# Reading a minibinder's interface with a DUF1877 family protein

The binder covers a largely hydrophobic surface of a DUF1877 family protein from Ktedonobacter. This surface takes in helical segments, a tryptophan on a strand and nearby loops, including the N-terminus, with charged residues scattered among them.

Target sequence: MDLTSDAFIATEIELEETQFMSQGNPGQFFPTMQGKNVDPLMLAQLELIVTDVEKGSLHDILASLDERMLGEAESTERWVYQFPTPLTTRLAALQDAEISRYGAQWGATKEWQSKKGLPPTEAATQFLQQLCQLAVRAHAETKNMYMWISL

Starting binder, 93 residues: MSKSFKKRILARLKRIIEKGMEKSSEETKEFLQKLYELIVKLSPDHIDIDDLEEIREELREIAEESKKYDDEIVPKVAAALLWLVKVMLVLKQ

Predicted starting complex, target first:
Amino acid sequence: MDLTSDAFIATEIELEETQFMSQGNPGQFFPTMQGKNVDPLMLAQLELIVTDVEKGSLHDILASLDERMLGEAESTERWVYQFPTPLTTRLAALQDAEISRYGAQWGATKEWQSKKGLPPTEAATQFLQQLCQLAVRAHAETKNMYMWISL
Amino acid sequence: MSKSFKKRILARLKRIIEKGMEKSSEETKEFLQKLYELIVKLSPDHIDIDDLEEIREELREIAEESKKYDDEIVPKVAAALLWLVKVMLVLKQ
């Protein structure tokens, strides 16, 4: 059971000028990390973990989910999550020790623990490390970070 | 989560189910029909926590039972509905 969870970087103009929003996958158009089985709930948990415990609650992050999901027209078949800029900025700044610590915290969530066939801490940490590498590039190129979440 | 967002996700999943019904085995059609009925239960603006919990458990069962068959559409639709229901449960608490 695999949900596509490809993270990529692009400007808003690049999203509009390419055909990605109507067809294809992000790897055809943008710098992309391929992934599986990361959904918007798991991304909200990650945000809570890496942006400090004083930054509100999981409820508040999830209440804003509608604002973060692109593709509002009835004809769109793309569920594209836009990382908020503070989250992308934080991911770009994480050091190796923080990545290991936050990856362990993220891997301890029920959502990672319930996945079959994966060592949760290791899988979560590897996914986080790839997100951080992509975020560093997004910062360097003045681009936004997104995740294509597809069936 | 806004009512508009939930409706957009459910409408898309409903269309995927409808297309899947045209080309699926009888076993897969039975699972797709169950998923369709769960989408109907999720459609009202107000759903209490007990009903959401019951739907979550049924989705888990459908996803697990459908792995026996050579069709990926049922587990994928169930997974999408599961994360939506989990988000709804957090927002109600």

Binder helix 1 lies against target L65, D66, M69, E77 and W79, while helix 4 stretches from target M1 and L151, past P40, to L62 and its neighbours. All structures and binding outcomes here come from computation, not experiment. Each candidate carries one binder mutation and is compared with the parent, the best design so far.

## 1. L91I

Binder L91, on helix 4, rests against target H59, L62 and A63, and its backbone hydrogen-bonds to H59. With isoleucine there, the candidate underperforms in silico by a wide margin and is discarded.

The complex cannot be modelled reliably, so the new contacts are unknown. Isoleucine is as hydrophobic as leucine but branches nearer the backbone, which suggests that shape matters here.

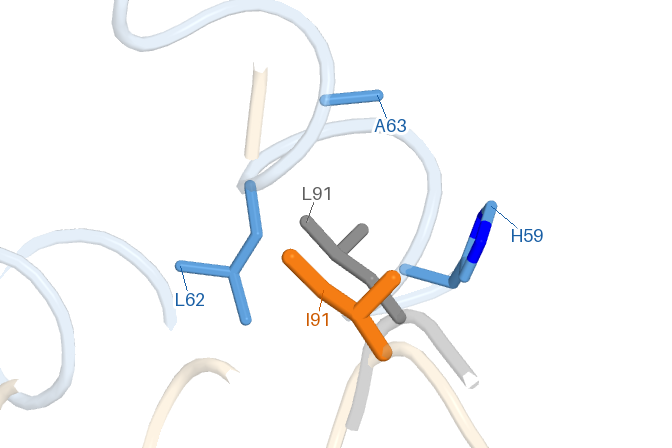
L91I beside target H59, L62 and A63, with the old side chain gray, the new one orange and target residues blue. Here and below, any dashes link polar atoms that lie close in one sampled model; only those that persist from model to model count as bonds in the text.

## 2. A80V

Binder A80, on helix 4, touches target W79. Valine is predicted to improve binding, and this candidate becomes the parent.

V80 keeps W79 and also reaches target L151. Binder I16 gains contact with L151 and binder R8 with target A73, although binder W83 loses W79. The two extra methyl groups probably fill hydrophobic space that alanine leaves empty.

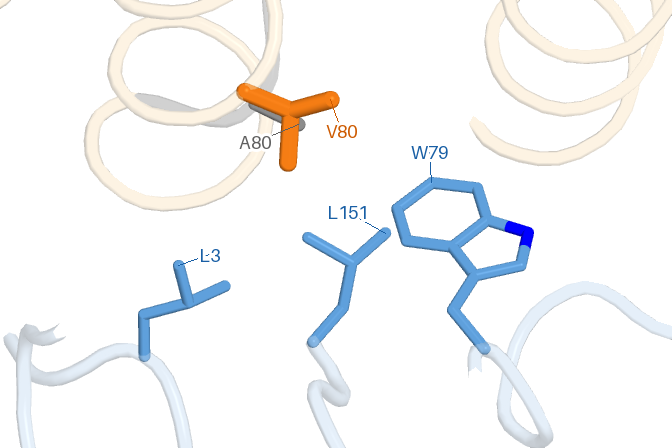
A80V with target L3, W79 and L151.

## 3. I16M

Binder I16, on helix 1, lies against target L151. When it becomes methionine, the modelled interaction gets weaker, so isoleucine stays.

M16 still touches L151, and binder A79 gains contact with target M1, so the contacts do not explain the decline. A flexible methionine may simply fit less snugly.

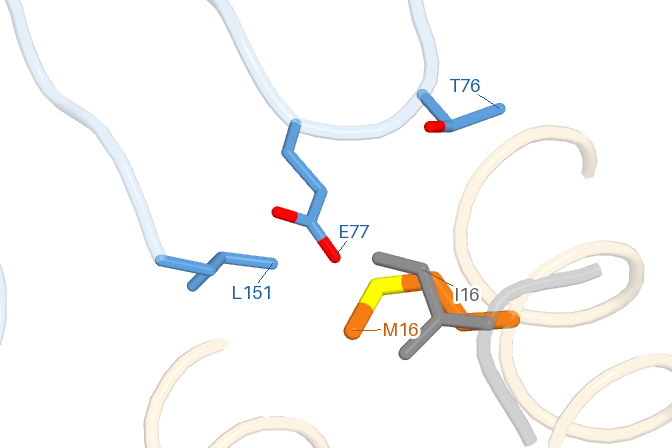
I16M with target T76, E77 and L151.

## 4. R15P

Binder R15, on helix 1, only grazes target A73 and E74. Proline leaves predicted binding about the same and is not adopted.

P15 has no lasting contact with the target. Binder R8 gains a hydrogen bond to the backbone of target M69, while binder R12 loses target T76. The arginine seems to contribute little in this parent, though proline generally disrupts helices and remains a risk to folding.

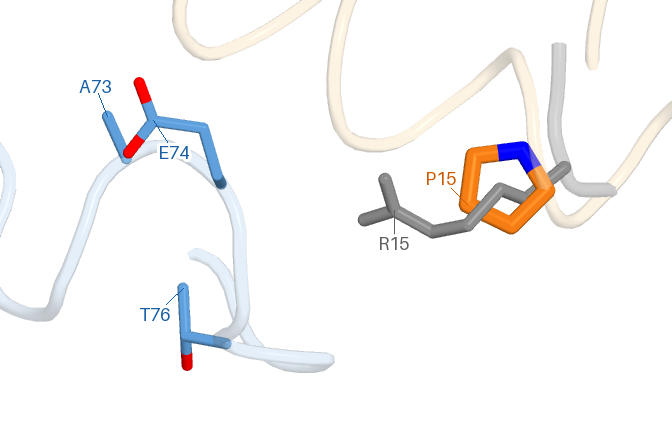
R15P with target A73, E74 and T76.

## 5. D71F

Binder D71 sits in a loop and brushes target M1. With phenylalanine, the modelled interaction is essentially unchanged, and the parent stands.

F71 finds no consistent partner, and binder R8 loses target A73. A large hydrophobic group presumably offers little without a surface to bury against.

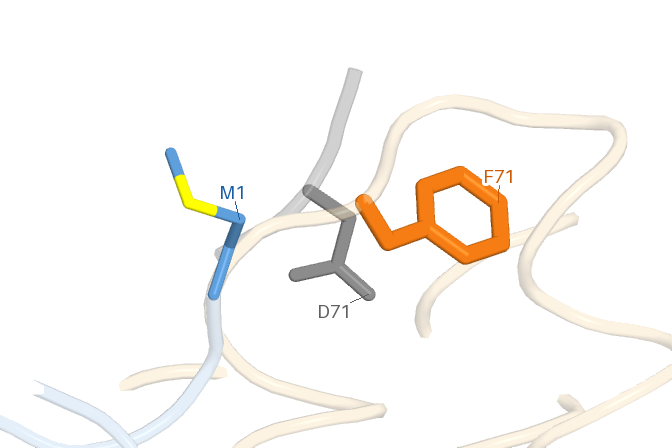
D71F near target M1.

## 6. L91Y

Tyrosine replaces binder L91, the leucine that meets target H59, L62 and A63. The mutation is predicted to impair binding severely and is dropped.

Y91 touches H59 and L62 and hydrogen-bonds to the backbone of L62 and A63, but the bond to H59 is gone. Binder R8 gains a salt bridge with target D66, while binder V80 loses target W79. The ring may be too bulky to sit as leucine does, and the new polar contacts do not appear to compensate.

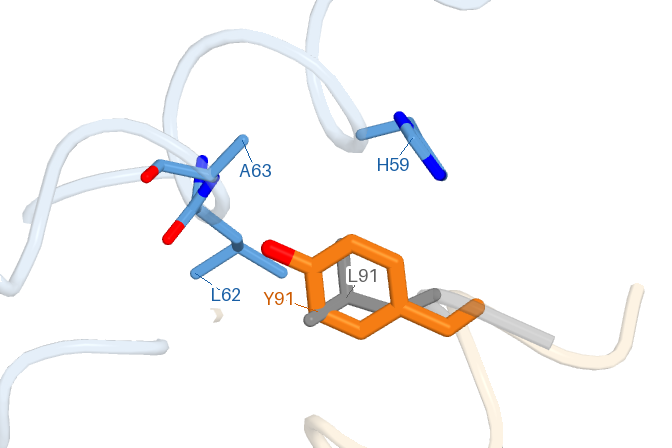
L91Y with target H59, L62 and A63.

## 7. L91K

Binder L91, in contact with target H59, L62 and A63, now becomes lysine. The modelled interaction gets far weaker, and leucine is retained.

No trustworthy arrangement of the complex emerges. A charge is probably costly against this mostly nonpolar patch. Taken with isoleucine and tyrosine, the result suggests a need for both leucine's hydrophobicity and its particular shape.

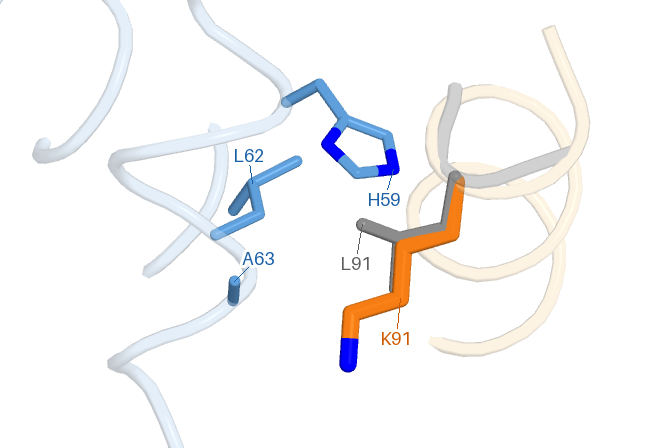
L91K with target H59, L62 and A63.

## 8. R15K

Lysine keeps the positive charge of binder R15, which lightly touches target A73 and E74. The candidate performs on a par with the parent in silico and is not carried forward.

K15 merely skims E74, and binder V90 picks up target H59. Since proline is also neutral, this position seems peripheral to the interface.

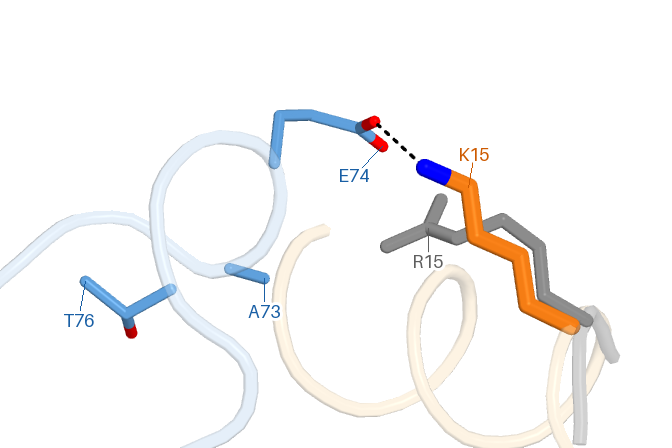
R15K with target A73, E74 and T76.

## 9. F5N

Binder F5, on helix 1, nestles against target L65, D66 and M69. Asparagine is predicted to impair binding, so the parent is kept.

N5 loses L65 and makes only glancing contact with D66 and M69, and binder V80 loses target W79. A small polar amide is probably a poor cover for the hydrophobic side chains of L65 and M69.

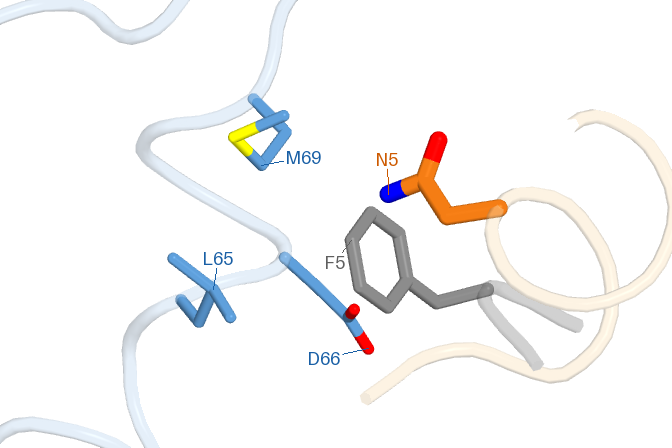
F5N with target L65, D66 and M69.

## 10. W83V

In the parent, binder W83 on helix 4 spans target D39, P40 and L65. The valine candidate underperforms in silico and is set aside.

V83 reaches only D39. Binder S2, F5 and R8 gain interactions with target D66, while binder R12 loses target T76. Valine is likely too small to replace the broad indole ring, even with those gains elsewhere.

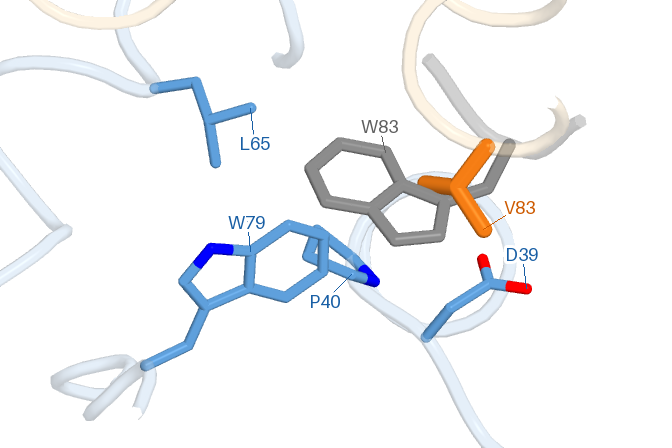
W83V with target D39, P40, L65 and W79.

## 11. K67E

Binder K67, on helix 3, sits close to another positive charge, target K116. With glutamate, the modelled interaction gets stronger, and the new parent carries both A80V and K67E.

E67 forms a salt bridge with K116, while binder R8 loses target A73. The likely benefit is twofold: reversing the charge removes a repulsion and creates an attraction.

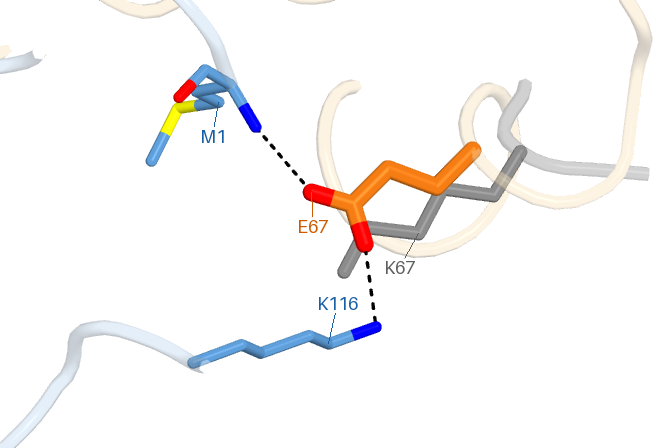
K67E with target M1 and K116.

## 12. R12N

Binder R12, on helix 1, lies against target E72 and W79 and hydrogen-bonds to the backbone of T76 and R78. Asparagine makes little difference to predicted binding, and arginine stays.

N12 has only faint contact with target A73, E74 and T76. The contacts do not explain why losing so much costs so little. Exposed hydrogen bonds may be worth little when water can replace them.

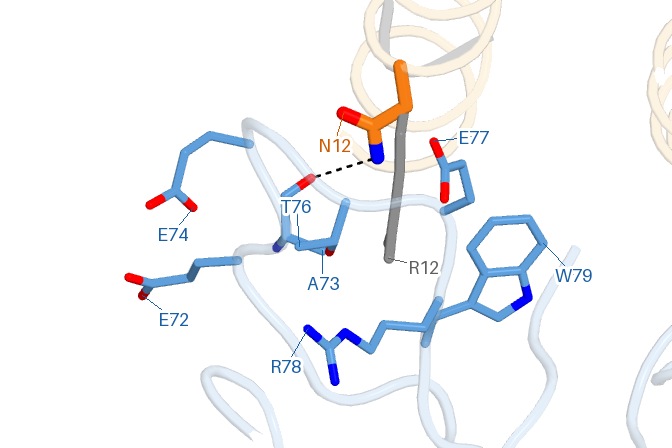
R12N with target E72, A73, E74, T76, E77, R78 and W79.

## 13. A79F

Binder A79, on helix 4, touches target M1 and L3. With phenylalanine, the candidate underperforms the parent in silico and is discarded.

F79 keeps both contacts and adds target D39, and the binder's N-terminus gains hydrogen bonds to target L62 and D66. However, binder R12, K76 and V80 lose their interactions with target R78, D2 and L3, respectively. The ring may crowd a tight space and shift its neighbours.

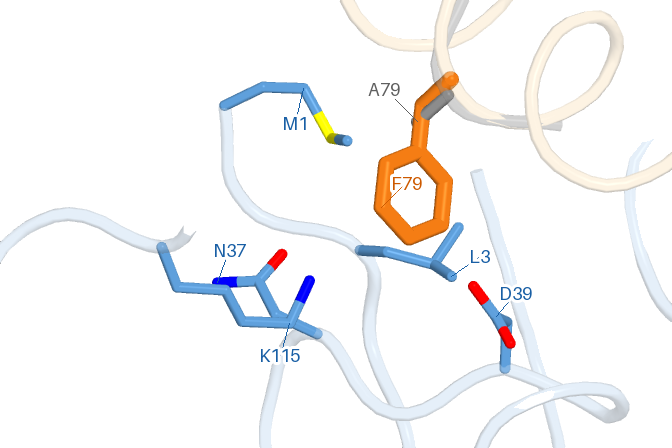
A79F with target M1, L3, N37, D39 and K115.

## 14. A79N

Asparagine takes the place of binder A79, next to target M1 and L3. The modelled interaction gets weaker, so alanine remains.

N79 touches only M1, while binder K76 loses target D2 and binder W83 loses target L65. Both replacements tried here are larger than alanine, suggesting limited room, and the amide may also suit these nonpolar neighbours poorly.

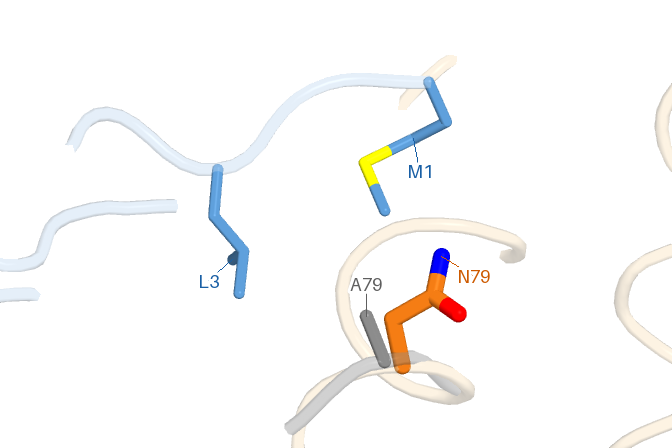
A79N with target M1 and L3.

## 15. F5I

Binder F5, whose ring meets target L65, D66 and M69, becomes isoleucine. This candidate outperforms the parent in silico and replaces it.

I5 keeps all three contacts, and its backbone hydrogen-bonds to D66. Binder R8 gains a hydrogen bond to the backbone of target L70, while contacts from binder M1 to target A63 and binder K76 to target D2 disappear. Together with F5N, this suggests that the site needs a hydrophobic group, and that a compact one lets helix 1 settle better than a ring does.

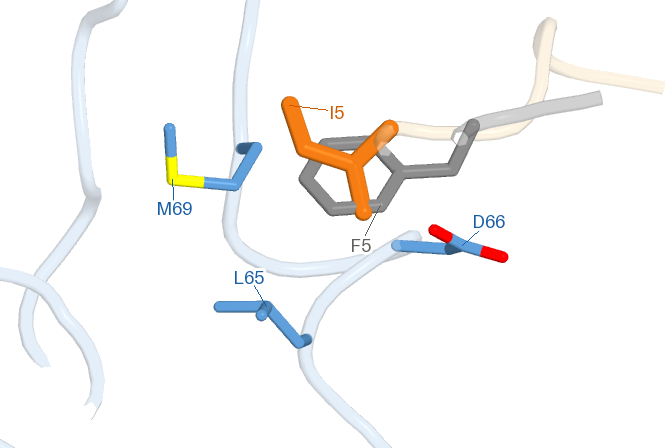
F5I with target L65, D66 and M69.

## What this target wants from a binder

The best design combines A80V, K67E and F5I. It far outperforms the starting binder in silico, and its interface is predicted with confidence.

Final sequence: MSKSIKKRILARLKRIIEKGMEKSSEETKEFLQKLYELIVKLSPDHIDIDDLEEIREELREIAEESEKYDDEIVPKVAAVLLWLVKVMLVLKQ

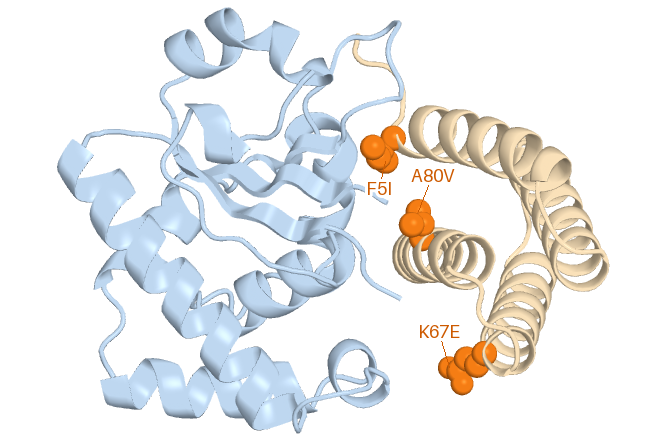
The whole final complex, with the target pale blue, the binder pale orange and the side chains that differ from the start as orange spheres.

The predictions favor well-fitted hydrophobic side chains on binder helices 1 and 4. Leucine at 91, against target H59, L62 and A63, is the most sensitive residue tested. Also favored are isoleucine at 5 against target L65 and M69, valine at 80 against target W79 and L151, isoleucine at 16 against target L151, and the large tryptophan at 83 over target D39 and P40. Position 79 does best with a small alanine beside target M1, and position 67 with a negative charge facing target K116.

Binder I9, K86, V87 and V90 also line the interface but are untested. Positions 12, 15 and 71 tolerate the mutations tried, although R12 and R15 both form salt bridges with target E77 in the final model.

The predictions argue against isoleucine, tyrosine or lysine at 91, added bulk at 79, a small side chain at 83, methionine at 16, a small polar residue at 5 and a positive charge at 67.